Target, the zinc-dependent sulfurtransferase SufU from Bacillus subtilis: MSFNANLDTLYRQVIMDHYKNPRNKGVLNDSIVVDMNNPTCGDRIRLTMKLDGDIVEDAKFEGEGCSISMASASMMTQAIKGKDIETALSMSKIFSDMMQGKEYDDSIDLGDIEALQGVSKFPARIKCATLSWKALEKGVAKEEGGN

Starting binder, a 126-residue nanobody (VHH): EVQLVESGGGVVQPGGSLRLSCAASGFTLSDDDNYWYRQAAGIERELIASINDEGRTWYVKSVKGRFTISRDNSENTMYLQMNSLRAEDTGLYYCAKPKDPNADFDELLNPKYYYWGQGTLVTVSS

The two are predicted to dock like this:
Amino acid sequence: MSFNANLDTLYRQVIMDHYKNPRNKGVLNDSIVVDMNNPTCGDRIRLTMKLDGDIVEDAKFEGEGCSISMASASMMTQAIKGKDIETALSMSKIFSDMMQGKEYDDSIDLGDIEALQGVSKFPARIKCATLSWKALEKGVAKEEGGN
Amino acid sequence: EVQLVESGGGVVQPGGSLRLSCAASGFTLSDDDNYWYRQAAGIERELIASINDEGRTWYVKSVKGRFTISRDNSENTMYLQMNSLRAEDTGLYYCAKPKDPNADFDELLNPKYYYWGQGTLVTVSS
């Protein structure tokens, strides 16, 4: 009679898979570069992205940090590849709402990112999960605002 | 040395309320997450509530809206206010914290990487 035991096992498996077998790990040449760090726990990430007009053509990450921050970066880069910028930023907003326990638009398929719901019961680790998404937002703002 | 001591358990009728306390020593409660677990007879311990250093909370669905976790940093004590109690809330209630404040996700899911109190019994019966 383990309440939610199957969901917790699935969330853990997906998170650990992305940590151990990261998608899109690496650095893109001639790309948007964003470096972010979490000053409280020392996680750091470099996000590199190529845009084709409004479309995220490619995205890769490098970094060091806990399993949650690295898995989140792997999931984020996988999800936004091939999407337009507006959709990618909508995913970031939905993710932020999910981490805060707010209702969110479930019509957008988040894929493996849904496993990060398993982090919400550990509130001290929410900042780890959000680091890569803040890098995405900064990178998009840089190109659009920085000209 | 780290110690956690629960108190406030007892026998209560359905619909009643209890307030549990967890007195901490050997560490500062506000430096990491702190947790309430419960264990009914024959069942594994279940995480029911958590609170972080900034006061952000989480509750399992079965207690959300009925239970409130809080703490008093000046007394280094955590609380669980339990309202609208039901028979299925009967069990042994534990407070817990991770042994490593920087515990990774796999460690957070494993009971052996926590400090535990001895538990306080809550019985909800008519």
């Amino acid at each position: 009679m383990s309440f939610n035991a199957n969901l917790d096992t699935l969330y853990r498996q997906v998170i650990m898979d992305h940590y151990k077998n990261p998608r899109n790990k690496g650095v893109l040449n001639d790309s948007i570069v964003v470096d972010m760090n979490n000053p409280t726990c020392g996680d750091r990430i470099r996000l590199t992205m190529k845009l084709d007009g409004d479309i995220v053509e490619d995205a890769k990450f490098e970094g060091e940090g806990c399993s949650i921050s690295m898995a989140s970066a792997s999931m984020m880069t996988q999800a936004i590849k091939g999407k337009d910028i507006e959709t990618a930023l909508s995913m970031s907003k939905i993710f932020s709402d999910m981490m805060q326990g707010k209702e969110y638009d479930d019509s957008i398929d988040l894929g493996d990112i849904e496993a990060l719901q398993g982090v919400s019961k550990f509130p001290a680790r929410i900042k780890c999960a959000t680091l890569s998404w803040k890098a995405l937002e900064k990178g998009v703002a840089k190109e659009e605002g920085g000209n | 040395e780290v110690q956690l001591v629960e108190s406030g358990g007892g026998v209560v009728q359905p619909g009643g309320s209890l307030r549990l306390s967890c007195a901490a020593s050997g560490f500062t409660l506000s430096d990491d997450d702190n947790y309430w677990y419960r264990q009914a007879a024959g069942i594994e311990r279940e995480l029911i509530a958590s609170i972080n250093d900034e006061g952000r909370t989480w509750y399992v669905k079965s207690v959300k809206g009925r239970f409130t976790i809080s703490r008093d940093n000046s007394e280094n004590t955590m609380y669980l206010q339990m309202n609208s109690l039901r028979a299925e809330d009967t069990g042994l209630y534990y407070c817990a914290k991770p042994k490593d404040p920087n515990a990774d996700f796999d460690e957070l899911l494993n009971p052996k990487y926590y400090y535990w109190g001895q538990g306080t019994l809550v019985t909800v019966s008519s």

The site on SufU combined a largely nonpolar patch (Ile15, Met16, Ile68, Val119 and Phe122) with basic residues (Arg12, Lys121, Arg125 and Lys127). The binder's CDR3 loop covered the patch, chiefly through Phe105, while CDR1 and CDR2 met the target stretch from Ser120 to Lys127. Numbering is sequential along each chain and follows no antibody scheme.

All complexes were modeled, and all binding outcomes were predicted from them rather than measured. Each step applied one or two swaps to the template, meaning the best design at that point.

## Step 1: D33Y and S50D

For D33Y in CDR1 with S50D in CDR2, predicted binding to the target was far lower than for the starting design. Binder Asp33 and Ser50 had formed hydrogen bonds to the target backbone at Ala124 and Lys121, respectively. The variant could not be placed reliably, so its contacts were unknown. A bulky ring or a new charge may have fitted poorly so close to the backbone, but neither swap was tested alone. Both were dropped.

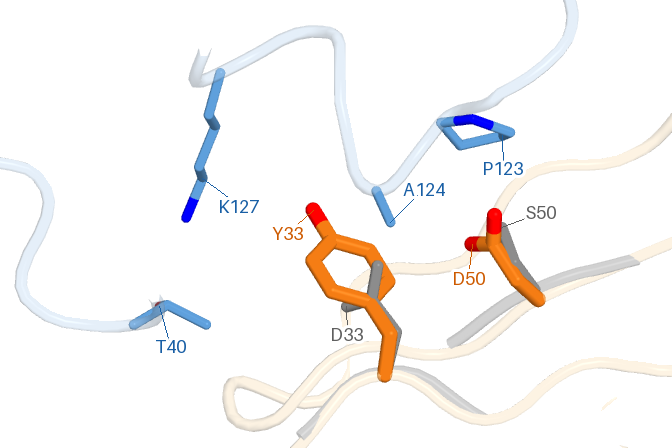
D33Y and S50D near target Thr40, Pro123, Ala124 and Lys127, with the old binder laid onto the new pose, old side chains in gray, new ones in orange and target residues in blue. In every panel, a dashed line is a polar contact in that particular model; only those that persist from model to model count as bonds in the text.

## Step 2: N52S and F105Y

N52S in CDR2 with F105Y in CDR3 was predicted to enhance affinity compared with the template. Binder Ser52 stayed against target Pro123 and Ala124 but lacked the asparagine's hydrogen bond to the Pro123 backbone. Binder Tyr105 touched the same target residues as the phenylalanine: Arg12, Ile15, Ile68, Gly118, Val119 and Phe122. These contacts did not explain the gain. Both swaps entered the template.

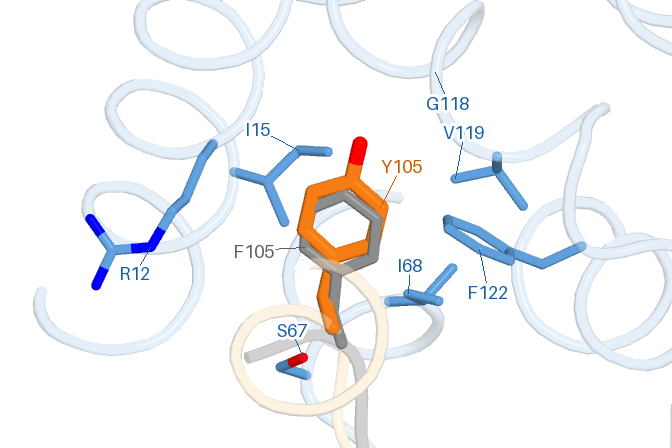
F105Y among target Arg12, Ile15, Ile68, Val119 and Phe122.

## Step 3: Y105F

The reversal Y105F yielded a binder expected to grip the target about as firmly as the template. The ring kept its neighbors, and the backbone of binder Phe105 formed a hydrogen bond to target Ser67. The aromatic ring, which suits a nonpolar patch, therefore seemed to matter more than the hydroxyl. The template retained Tyr105.

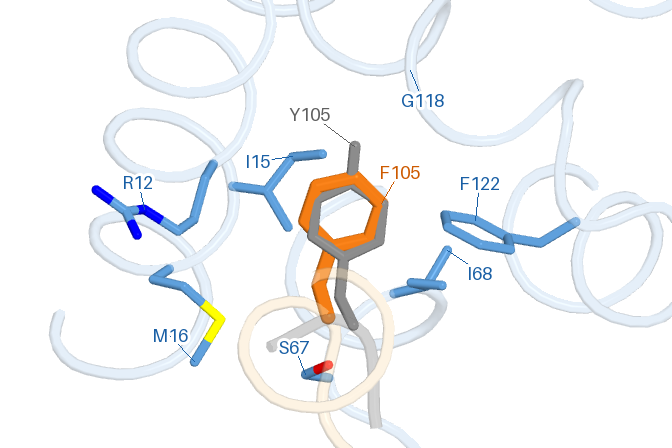
Y105F with target Arg12, Ile15, Met16, Ser67, Ile68 and Phe122.

## Step 4: W58S and L108W

For W58S in CDR2 with L108W in CDR3, computed binding was far lower. In the template, binder Trp58 lay against target Ser120 and Lys121, and binder Leu108 against target Phe122 and Arg125. Modeling gave no dependable arrangement for the variant. Loss of a broad ring at one position, crowding at the other, or both could have been responsible. The template was unchanged.

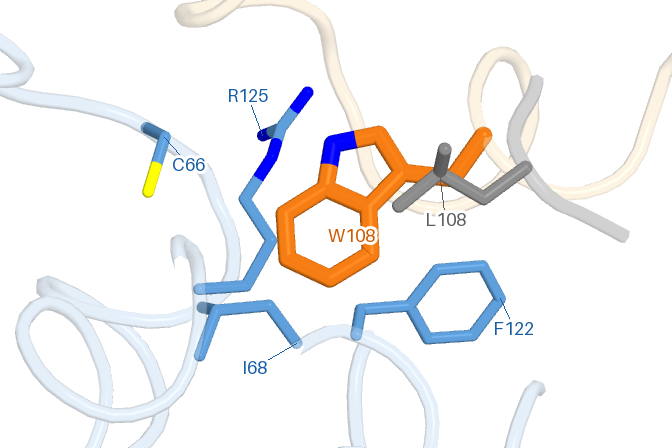
L108W near target Cys66, Ile68, Phe122 and Arg125.

## Step 5: S52N

The reversal S52N was predicted to roughly preserve the template's affinity. Binder Asn52 recovered its hydrogen bond to the backbone of target Pro123, while binder Tyr105 lost contact with target Gly118 and Val119, changes that may have offset each other. Since neither single reversal clearly undid the gain of step 2, that gain could not be assigned to either swap alone. Ser52 stayed.

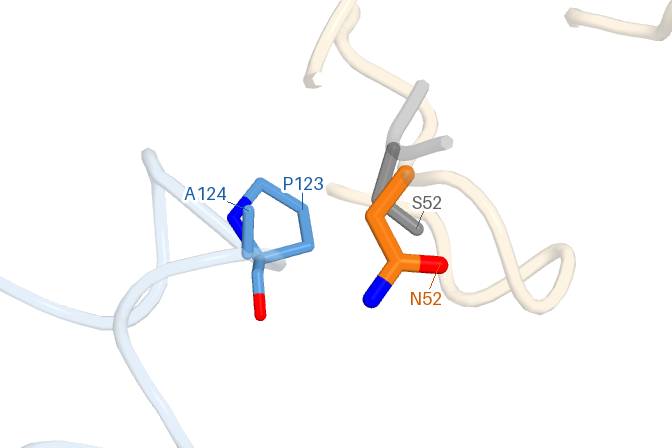
S52N beside target Pro123 and Ala124.

## Step 6: D106L

D106L in CDR3 yielded a binder predicted to grip the target more firmly than the template. Binder Asp106 had formed a salt bridge with target Arg12 and touched Met16. Leucine gave up the bridge and rested against target Ile15, Met16 and Ser67. Elsewhere, binder Asp33 gained a salt bridge with target Arg125, and binder framework residue Leu47 reached target Phe122.

Covering nonpolar surface was apparently worth more here than the ion pair, perhaps because a carboxylate pays a price for shedding water beside hydrophobic side chains. Leu106 was carried forward.

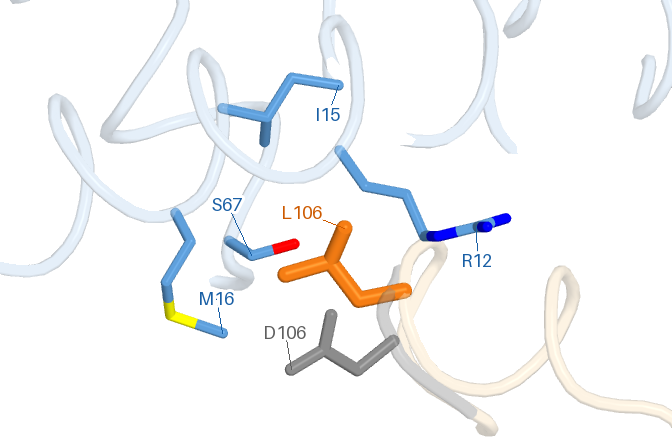
D106L with target Arg12, Ile15, Met16 and Ser67.

## Step 7: E54R

For E54R in CDR2, predicted binding was essentially steady. Binder Glu54 had only grazed target Lys127 in this template, and arginine placed a positive charge near that lysine. The charge reversal may have been tolerated because long, flexible side chains can stay hydrated and adjust their positions. The template kept Glu54.

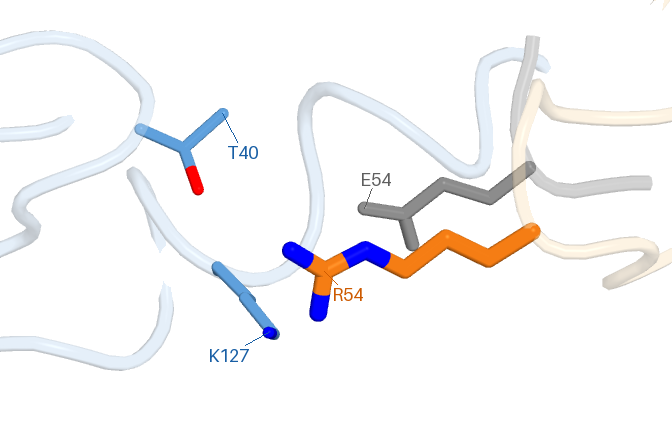
E54R near target Thr40 and Lys127.

## Step 8: L108W

L108W, this time alone, was predicted to reduce affinity sharply compared with the template. Binder Trp108 still touched target Phe122 and Arg125, but other contacts with those residues suffered. Arg125 lost its salt bridge with binder Asp33 and its hydrogen bond to the backbone of binder Pro101, and Phe122 parted from binder Leu47. New CDR2 contacts with target Lys127 did not compensate.

The indole was probably too large for a space that leucine fitted, which could also have contributed to the result of step 4. Leu108 was retained.

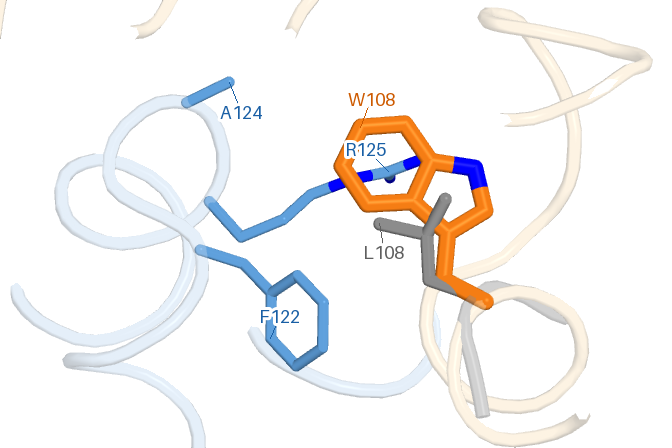
L108W beside target Phe122, Ala124 and Arg125.

## Step 9: Y105D and L108Q

Y105D with L108Q, both in CDR3, yielded a binder expected to grip far less firmly than the template. The nanobody shifted on the target. Binder Asp105 left the tyrosine's contacts with target Ile15, Gly118, Val119 and Phe122 and hydrogen-bonded to the backbone of target Ser67 and Ile68. Binder Gln108 hydrogen-bonded to target Arg125, which lost its bridge with binder Asp33. The new polar bonds seemed a poor substitute for nonpolar burial, although the share of each swap was unresolved. Neither was kept.

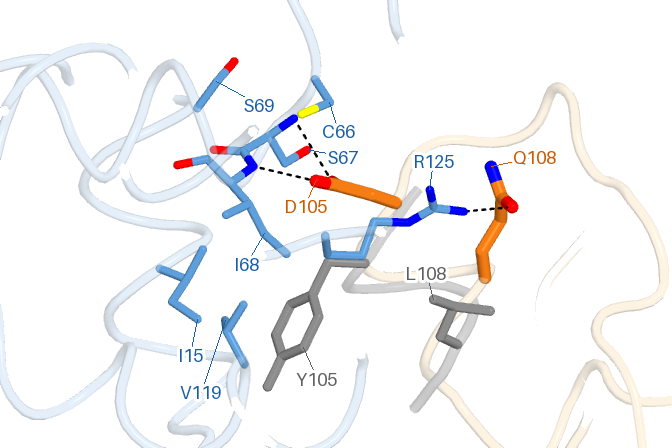
Y105D and L108Q with target Ile15, Cys66, Ser67, Ile68, Val119 and Arg125.

## Step 10: P101L and N110D

For P101L with N110D, both in CDR3, predicted binding was slightly higher. The backbone of binder Pro101 had hydrogen-bonded to target Arg125, whereas Leu101 made no lasting contact with the target. Binder position 110 made none before or after. In CDR1, however, Asp32 gained a salt bridge with target Arg125, and Asp33 a hydrogen bond to the backbone of target Ala124. The small benefit may thus have been indirect, through a change in loop shape, and could not be traced to one swap. Both joined the template.

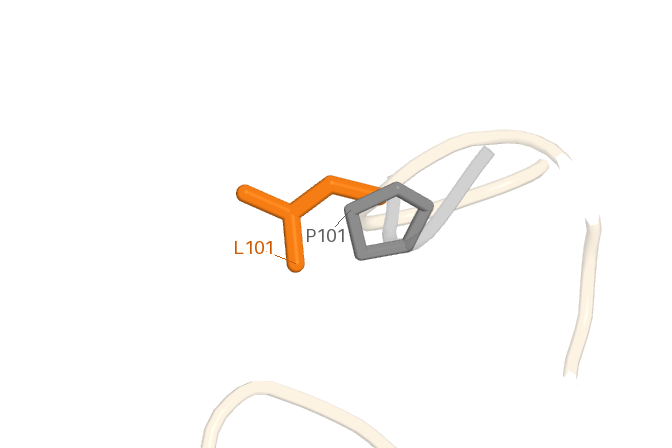
P101L, with no target residue close enough to be drawn.

## Step 11: L106D and D110N

The paired reversals L106D and D110N were predicted to reduce affinity compared with the template. Binder Asp106 restored the salt bridge with target Arg12 but lacked leucine's contacts with target Ile15 and Ser67, and binder Asp33 lost its bridge with target Arg125. Binder Asn110 had no stable partner on the target. The result mirrored step 6 and pointed to position 106, though a contribution from position 110 remained possible. The template stood.

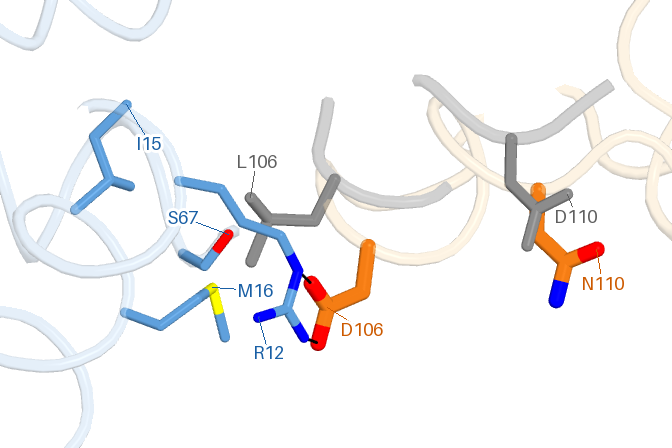
L106D and D110N, shown with target Arg12, Ile15, Met16 and Ser67.

## Step 12: S52V and W58F

S52V with W58F, both in CDR2, yielded a binder modeled to grip less firmly than the template. Local contacts changed little: binder Val52 still met target Pro123 and Ala124, and binder Phe58 kept target Ser120 and Lys121 while adding Pro123. In CDR1, though, Asp32 lost its bridge with target Arg125, and Asp33 its hold on target Ala124. The altered side-chain shapes may have reseated the binder at the expense of this neighboring loop. The swaps were not tested separately, and both were discarded.

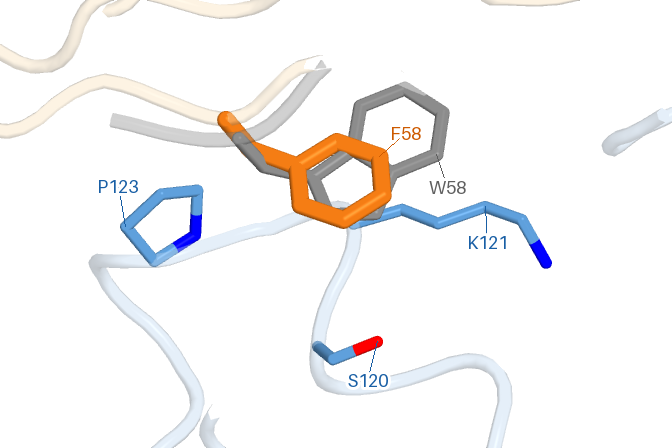
W58F against target Ser120, Lys121 and Pro123.

## Step 13: P111L and Y113S

For P111L with Y113S, near the end of CDR3, computed binding was about level with the template. Neither binder position engaged the target consistently with either side chain, which probably explained why such substantial chemical changes mattered so little. The swaps were not adopted.

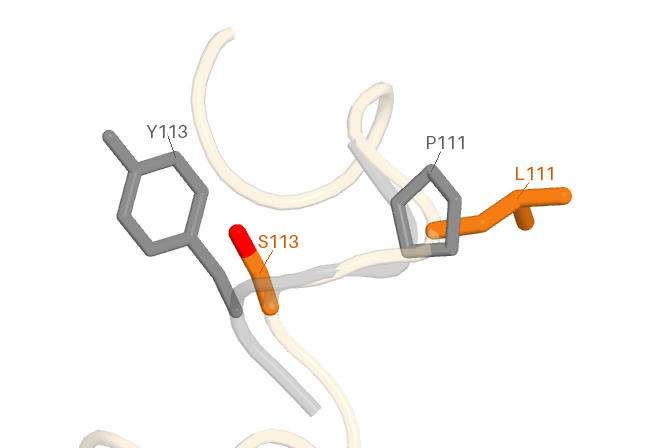
P111L and Y113S, with no target residue near enough to be shown.

## Step 14: R56L and L106D

R56L in CDR2 with L106D in CDR3 was predicted to reduce affinity relative to the template. Binder Arg56 had leaned on target Pro123, close to the positive charge of Lys127. Leucine removed that pairing of like charges but scarcely reached the proline. Binder Asp106 again exchanged contacts with target Ile15 and Ser67 for the Arg12 bridge. The wider contact changes resembled those of step 11, suggesting L106D as a shared cause and leaving the effect of R56L uncertain. Neither swap was retained.

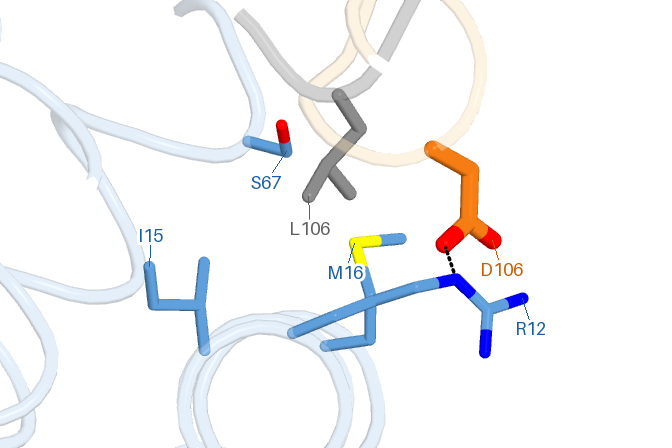
L106D near target Arg12, Ile15, Met16 and Ser67.

## Step 15: R56W

R56W yielded a binder expected to grip the target less firmly than the template. Binder Trp56 maintained contact with target Pro123 and removed the positive charge near target Lys127. However, binder Asp32 and Asp33 both lost their salt bridges with target Arg125, and Asp33 lost its hydrogen bond to target Ala124. The rigid ring may have disturbed the seating of CDR1 enough to outweigh any relief of repulsion. Arg56 stayed.

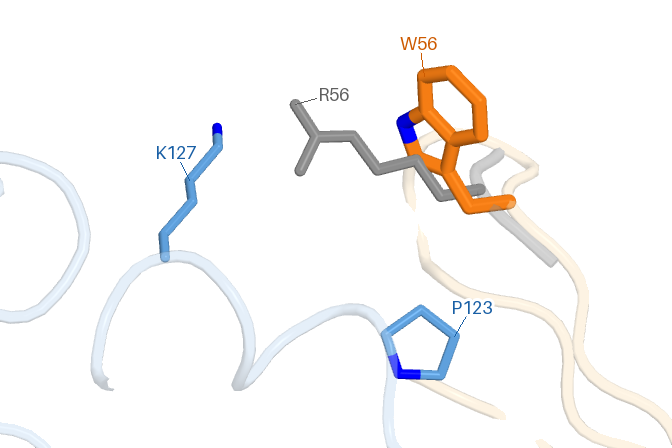
R56W beside target Pro123 and Lys127.

## The resulting design

The best design overall came from step 10. It carried N52S, P101L, F105Y, D106L and N110D and was predicted to bind far better than the starting nanobody.

Final sequence: EVQLVESGGGVVQPGGSLRLSCAASGFTLSDDDNYWYRQAAGIERELIASISDEGRTWYVKSVKGRFTISRDNSENTMYLQMNSLRAEDTGLYYCAKPKDLNADYLELLDPKYYYWGQGTLVTVSS

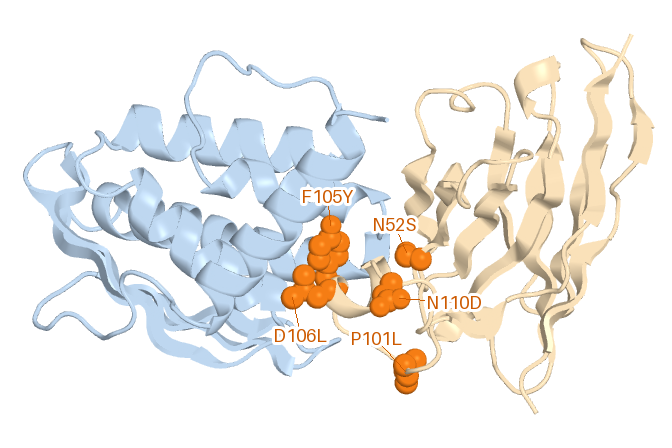
The whole final complex, with the target in pale blue, the binder in pale orange and side chains that differ from the start as orange spheres.

The predictions favored a hydrophobic CDR3 face over the target's nonpolar patch. On the binder, this meant an aromatic ring at position 105, either tyrosine or phenylalanine, leucine at 106 against target Ile15 and Met16, and leucine at 108 against target Phe122 and Arg125. Around this core, the favored design paired binder Asp32 and Asp33 with target Arg125, and set the small Ser50 and Ser52 and the larger Arg56 and Trp58 of CDR2 along target Ser120 to Ala124. Asparagine also served at binder position 52, and positions 54, 111 and 113 tolerated the swaps tried.

The predictions disfavored aspartate at binder position 106, despite its salt bridge, and tryptophan at 108 or 56. They also disfavored the pairs Y105D with L108Q, D33Y with S50D, and S52V with W58F. Several designs with weaker predicted binding kept their local contacts but lost a CDR1 salt bridge to target Arg125, so added nonpolar surface appeared most useful when it left that polar anchor in place.